# Designing a minibinder for an archaeal Mrr domain

The target is the restriction endonuclease type IV Mrr domain-containing protein from Candidatus Aenigmatarchaeota archaeon.

Target sequence: MVNLYRRGRIGEKKVANYLKEKGFKIVRRSKGSRGPYDIYARKGENKYYIQVKTGSARATSKEIRRLRSVAKKRGGVAVVIHRDKGKHKWKYLGHW

Starting minibinder: MNEDLVLDAAEMASRLKKEKLSAEEFAKKAIREFKRIFKKYGIENYSSRPEILGPDRASVEFNIEDFRVRFIQLGPDELDLWIEEK

Co-folded model of the target and the binder:
């Protein structure tokens, strides 16, 4: 595995810490290396299935469809968080 | 865009899903709920465009200067919320 794998894991941890500061309870970071989401978290009544993208990376249409499908099946909200240079952008893709 | 707005919208969507609204009820309540949310965050200048697509299918698009909201009813208890910076 190369620098992309390590950078992805570092970015996920930073996003998880950011979410904790926003009052989320982080239930789980992904099971293994290839889940449809990177972070599973809860806040209020909502379950959040979160994919993290860093730098120039963007979620593809296929990744978004997979994320929305898991959120719909499990009754939660699909989220993509793009972290670049310490800034977070949120894209809500929820299915209820 | 203020992430607390996004969280408020997600919580509001969860509440509306439980009501199992008709398309007309969804469109009216979506507009009302987002008017309240936008006012809370100081957003006064935006447009809304509702579309009735079937008896339990509708969409409302809100256009703000720097972001767009698409709030979609896919069925009586299936909603989809899309918030995206321009």
């Amino acid at each position: 595995m190369v620098n992309l794998y390590r950078r992805g894991r570092i970015g996920e941890k930073k996003v998880a810490n950011y979410l904790k500061e926003k009052g989320f309870k982080i239930v789980r970071r992904s099971k293994g290396s290839r889940g449809p989401y990177d972070i599973y978290a809860r806040k209020g009544e909502n379950k959040y299935y979160i994919q993290v993208k860093t730098g120039s990376a963007r979620a593809t249409s296929k990744e978004i469809r997979r994320l929305r499908s898991v959120a719909k099946k499990r009754g939660g909200v699909a989220v993509v968080i793009h972290r670049d240079k310490g800034k977070h952008k949120w894209k809500y893709l929820g299915h209820w | 865009m203020n992430e607390d707005l996004v969280l408020d919208a997600a919580e509001m969507a969860s509440r509306l899903k439980k009501e199992k609204l008709s398309a007309e009820e969804f469109a009216k309540k979506a507009i009302r709920e987002f008017k309240r949310i936008f006012k809370k965050y100081g957003i006064e200048n935006y447009s809304s465009r509702p579309e009735i697509l079937g008896p339990d299918r509708a969409s409302v698009e809100f256009n703000i200067e720097d972001f767009r909201v698409r709030f979609i009813q896919l069925g009586p208890d299936e909603l989809d919320l899309w918030i995206e910076e321009k």

Every structure and binding effect here is a computed prediction, not a measurement.

## The fourth strand and its neighboring loop

The first replacement is D80E, in the binder's fourth strand, where D80 forms a salt bridge with the target's R68. When it is introduced, the predicted complex is about as tight as before. E80 keeps the bridge, suggesting that either acidic side chain can reach the arginine. The starting sequence remains the working design.

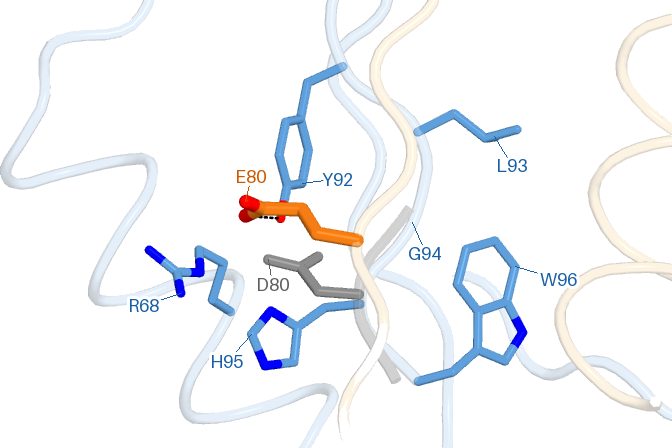
D80E near the target's R68 and H95, with the old side chain in gray, the new one in orange and target residues in blue. Only one of the repeated predictions is pictured each time, with dashes for its possible hydrogen bonds; the text follows the consensus of the predictions, so the two can differ.

The binder's D77 sits in a loop and only grazes the target's W96. For the D77G variant, predicted affinity declines. The model finds no reliable placement for the binder. So faint a contact hardly explains this, though glycine may loosen the loop. D77 stays.

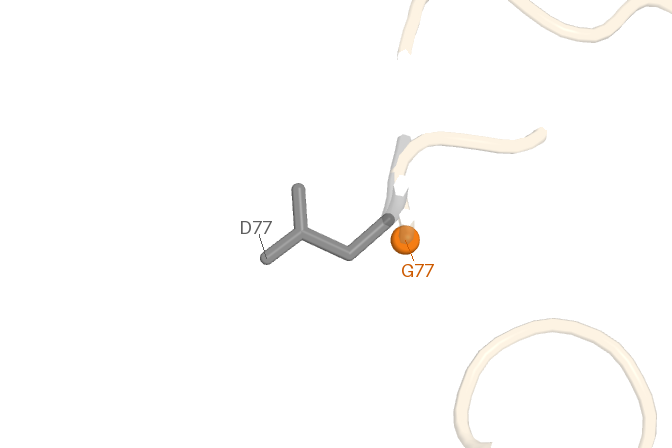
D77G laid onto the earlier pose, with no target residue close enough to draw.

## The first helix and the strand beside it

K17, in the binder's first helix, lies against the target's W96. With K17E in place, the binder is predicted to underperform the working design. Its position on the target becomes uncertain. Lysine's long, positively charged side chain probably suits an aromatic ring better than a carboxylate does, and K17 is kept.

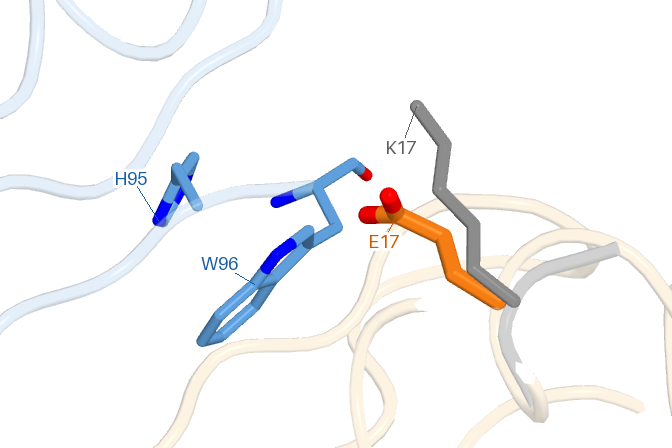
K17E laid onto the earlier pose, near the target's H95 and W96.

Let's talk about L7K, which replaces a helix leucine resting on the target's F24 and W90. It helps predicted binding greatly and enters the working design.

K7 itself just brushes the target's N46, but the binder settles into a different pose. Its M1 now meets the target's Y92, while its E3 leaves the target's W90 to touch F24 and form a salt bridge with K43. The binder also loses a hydrogen bond from S14 to the target's N46 and a salt bridge from K18 to the target's E45. The benefit seems to come from this repositioning more than from any contact the lysine makes.

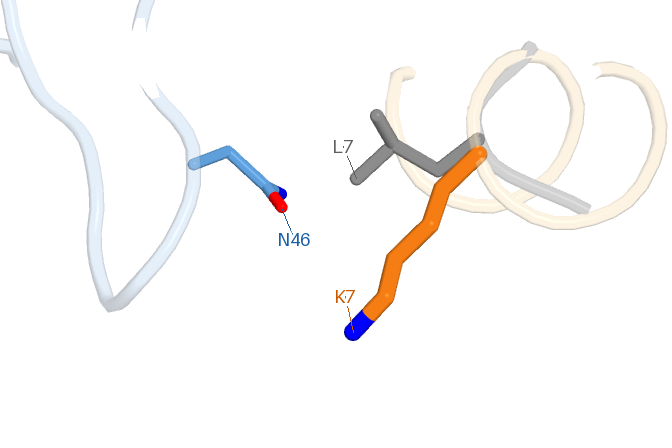
L7K near the target's N46, with the old binder laid onto the new pose.

On the binder's strand, L81 hydrogen-bonds backbone to backbone with the target's G94 and leans on W96. The computed verdict on L81M is inconsequential. M81 preserves both interactions, and the binder's L79 also comes to rest on that tryptophan. Flexible, nonpolar methionine looks like a fair stand-in, but the working design keeps leucine.

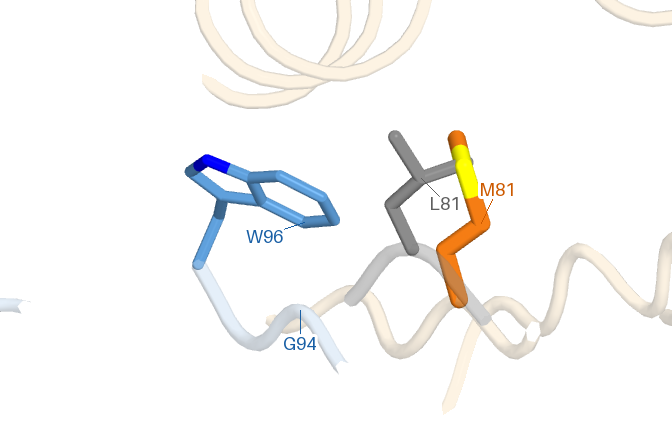
L81M beside the target's G94 and W96.

E3R reverses the charge of the helix residue that now touches the target's F24 and pairs with K43. The bottom line is poorer predicted binding. R3 lies against the target's W90 instead, which apparently does not make up for the lost contacts in this design. E3 stays.

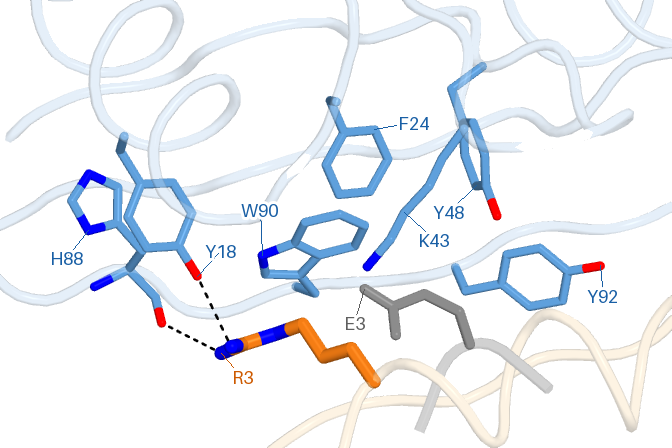
E3R among target residues including F24, K43 and W90.

The binder's A13 is a small helix residue in contact with the target's W96. When A13V is introduced, the predicted complex is much weaker. No dependable pose emerges. Valine may crowd the tryptophan, and its branched shape is less suited to a helix, so alanine remains.

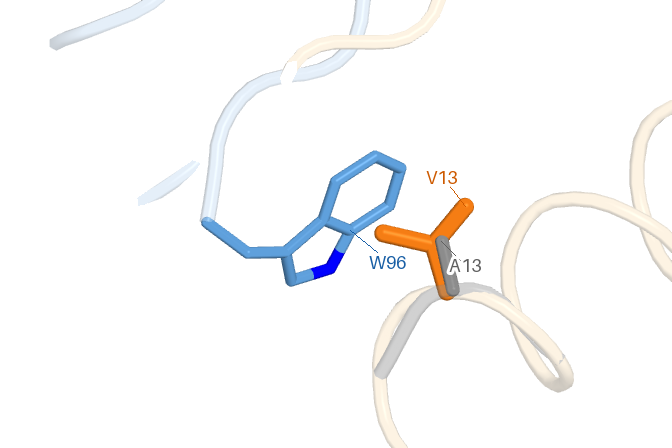
A13V laid onto the earlier pose, next to the target's W96.

## Along the paired strands

L81R returns to the binder leucine that pairs with the target's G94 and touches W96. For this variant, predicted affinity falls sharply. The model cannot dock the binder convincingly. Since methionine is tolerated, the likely trouble is a large, charged group in a nonpolar spot. L81 stays.

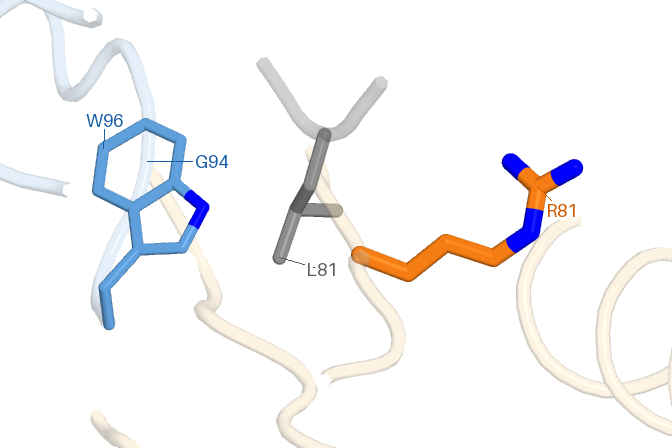
L81R with the target's G94 and W96.

Farther along the binder's strand, E84 rests against the target's K91. With E84K in place, the binder is expected to bind less well than the working design. K84 still touches K91, but this brings like charges together, and repulsion is the probable cost. A new contact between the binder's E3 and the target's K43 does not rescue it, and E84 is retained.

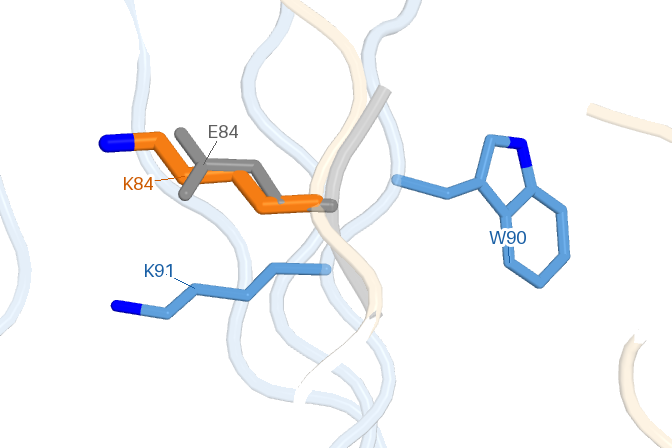
E84K next to the target's W90 and K91.

Now consider D80Y, at the binder aspartate that bridges to the target's R68 and, in the working design, hydrogen-bonds to H95. It hurts predicted binding badly, leaving no trustworthy pose. Tyrosine adds bulk and removes the charge that aspartate and glutamate share, so this site probably wants an acid. D80 stays.

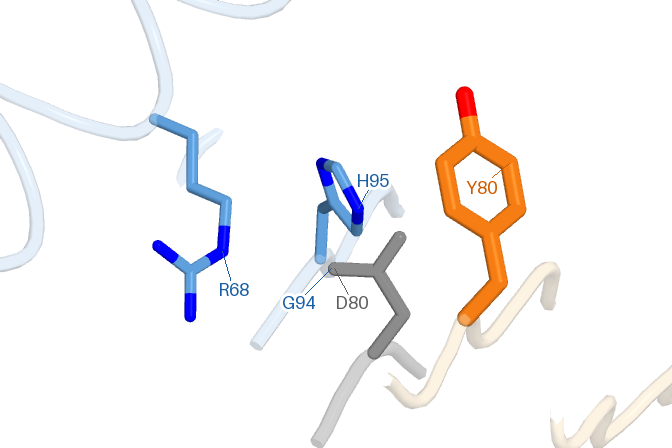
D80Y near the target's R68, G94 and H95.

L81Y puts an aromatic ring where the binder's leucine meets the target's G94 and W96. The predicted verdict is strongly detrimental. The binder has no well-defined placement, and the replacement is dropped. Taken together, the variants here suggest room for a medium-sized nonpolar chain, but not for something larger with a polar tip.

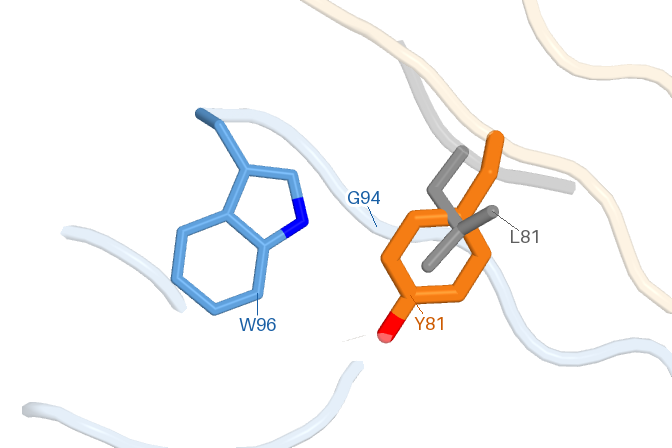
L81Y alongside the target's G94 and W96.

The binder's I83 both hydrogen-bonds to the backbone of the target's Y92 and nestles against that residue. The bottom line on I83Y is far poorer predicted binding. Y83 keeps both interactions, while the binder's W82 loses the target's K91 and its M1 gains the target's W90. These changes do not readily explain so large a drop, though the bigger ring may strain the fit. I83 stays.

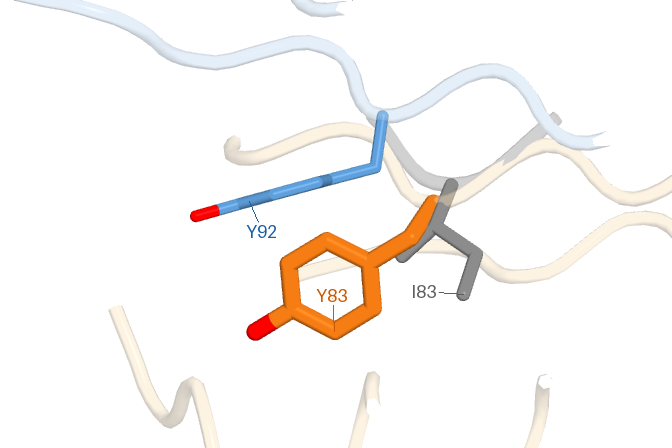
I83Y beside the target's Y92.

## The helix face

E3P is another replacement for the binder glutamate that contacts the target's F24 and K43. When it is introduced, the modeled complex is far weaker. P3 touches the target's F24 and W90 but forms no salt bridge. Proline's rigid backbone may also alter how the helix begins. The working design keeps E3.

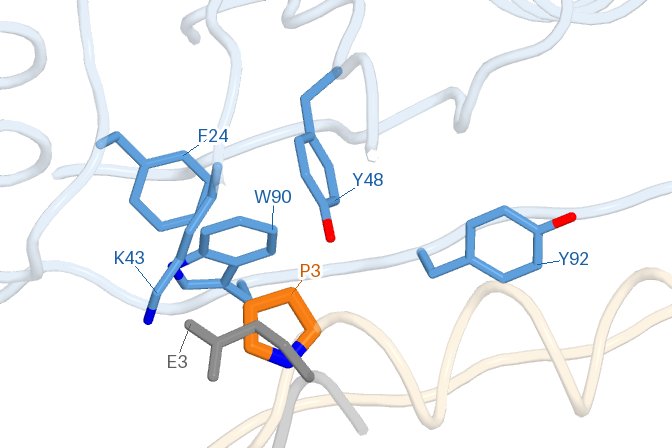
E3P near the target's F24, K43 and W90.

Midway along the binder's helix, A10 touches the target's W96. For the A10F variant, predicted affinity improves greatly. F10 spreads across the target's V77, Y92, L93, G94 and W96, although the binder's E3 loses touch with the target's F24. The ring probably covers a largely nonpolar patch that alanine leaves unfilled. A10F joins L7K in the working design.

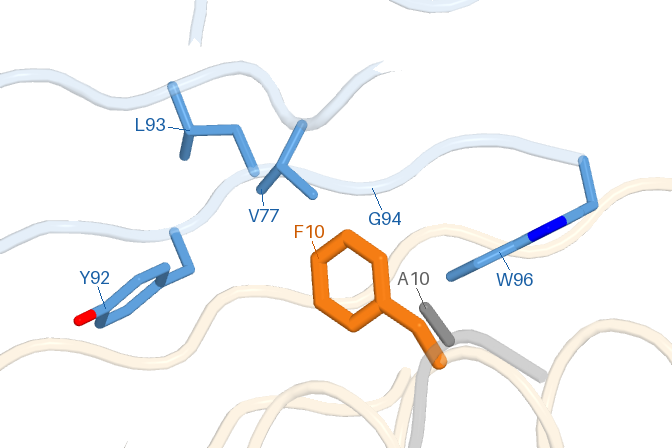
A10F with the target's V77, Y92, L93, G94 and W96.

E3R comes up again, now with F10 present and the binder's E3 making only its salt bridge to the target's K43. With this replacement in place, the binder is predicted to roughly match the working design. R3 lies against the target's F24 and W90 and hydrogen-bonds to Y92. These contacts may offset the lost bridge more fully than before, a reminder that a replacement's effect depends on its surroundings. With no clear gain, E3 stays.

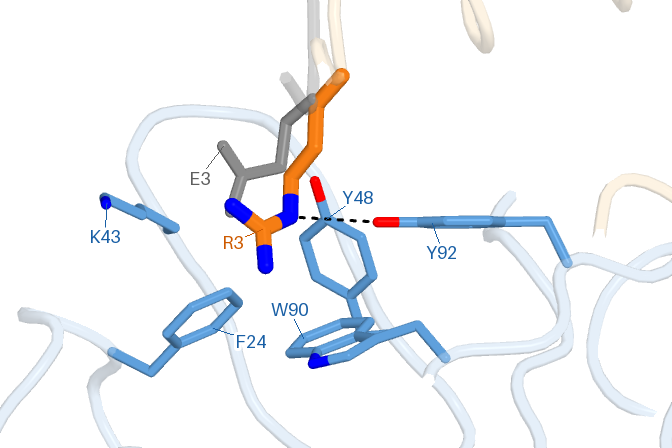
E3R near the target's F24, K43, W90 and Y92.

Then there is E3W, which replaces the same partner of the target's K43 with a large aromatic. It hurts predicted binding. W3 settles against the target's Y48 and Y92, but this packing seems to compensate less well than arginine's mix of packing and hydrogen bonding. It is not carried forward.

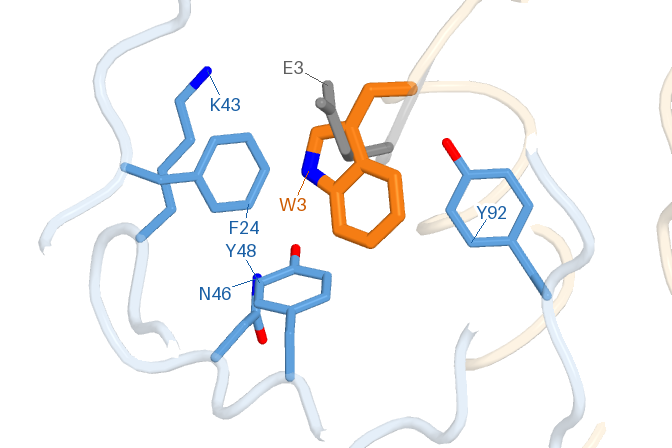
E3W among target residues including K43, Y48 and Y92.

## The strand beside the target's W90

The binder's E85 touches the target's K89 and W90, and hydrogen-bonds to the W90 backbone through both its own backbone and its side chain. The computed verdict on E85R is heavily detrimental. R85 keeps the backbone pairing and still rests on W90, but loses the side-chain hydrogen bond and the K89 contact. A positive charge is probably also unwelcome along this lysine-rich target strand. E85 stays.

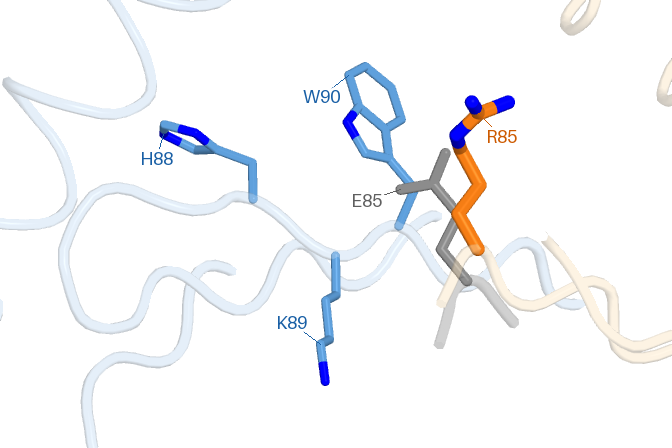
E85R near the target's H88, K89 and W90.

## What this target wants

The best design carries L7K and A10F. It has a confidently modeled interface and is predicted to bind far better than the starting minibinder.

Final sequence: MNEDLVKDAFEMASRLKKEKLSAEEFAKKAIREFKRIFKKYGIENYSSRPEILGPDRASVEFNIEDFRVRFIQLGPDELDLWIEEK

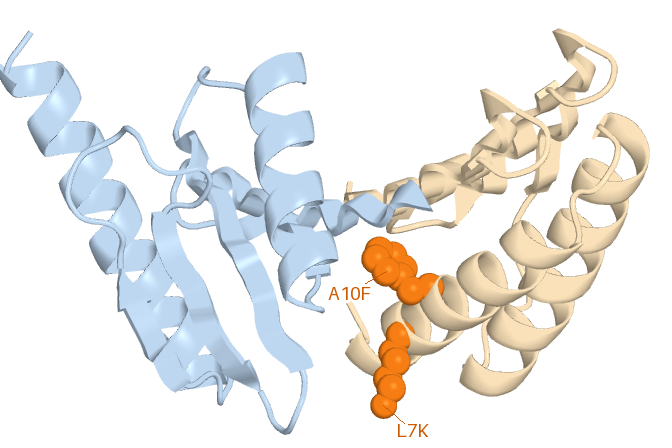
The final complex, with the target in pale blue, the binder in pale orange and the changed side chains as orange spheres.

The predictions favor a binder that pairs strand to strand with the target, with binder positions 79, 81, 83 and 85 bonding to the backbone of the target's W96, G94, Y92 and W90. On that binder strand, they favor leucine or methionine at 81, isoleucine at 83, and acidic residues at 80, 84 and 85, near the target's R68, K91 and K89. Avoid tyrosine at 80, 81 or 83, and the positive replacements tried at 81, 84 and 85.

On the binder's helix, the models favor phenylalanine at 10 to cover the patch between the target's Y92 and W96, with a small alanine at 13 and lysine at 17 against W96. They prefer lysine to leucine at 7, apparently for the pose it allows. Binder position 3 suits glutamate, paired with the target's K43, and tolerates arginine once F10 is present. Avoid proline or tryptophan at 3, valine at 13, glutamate at 17 and glycine in the loop at 77.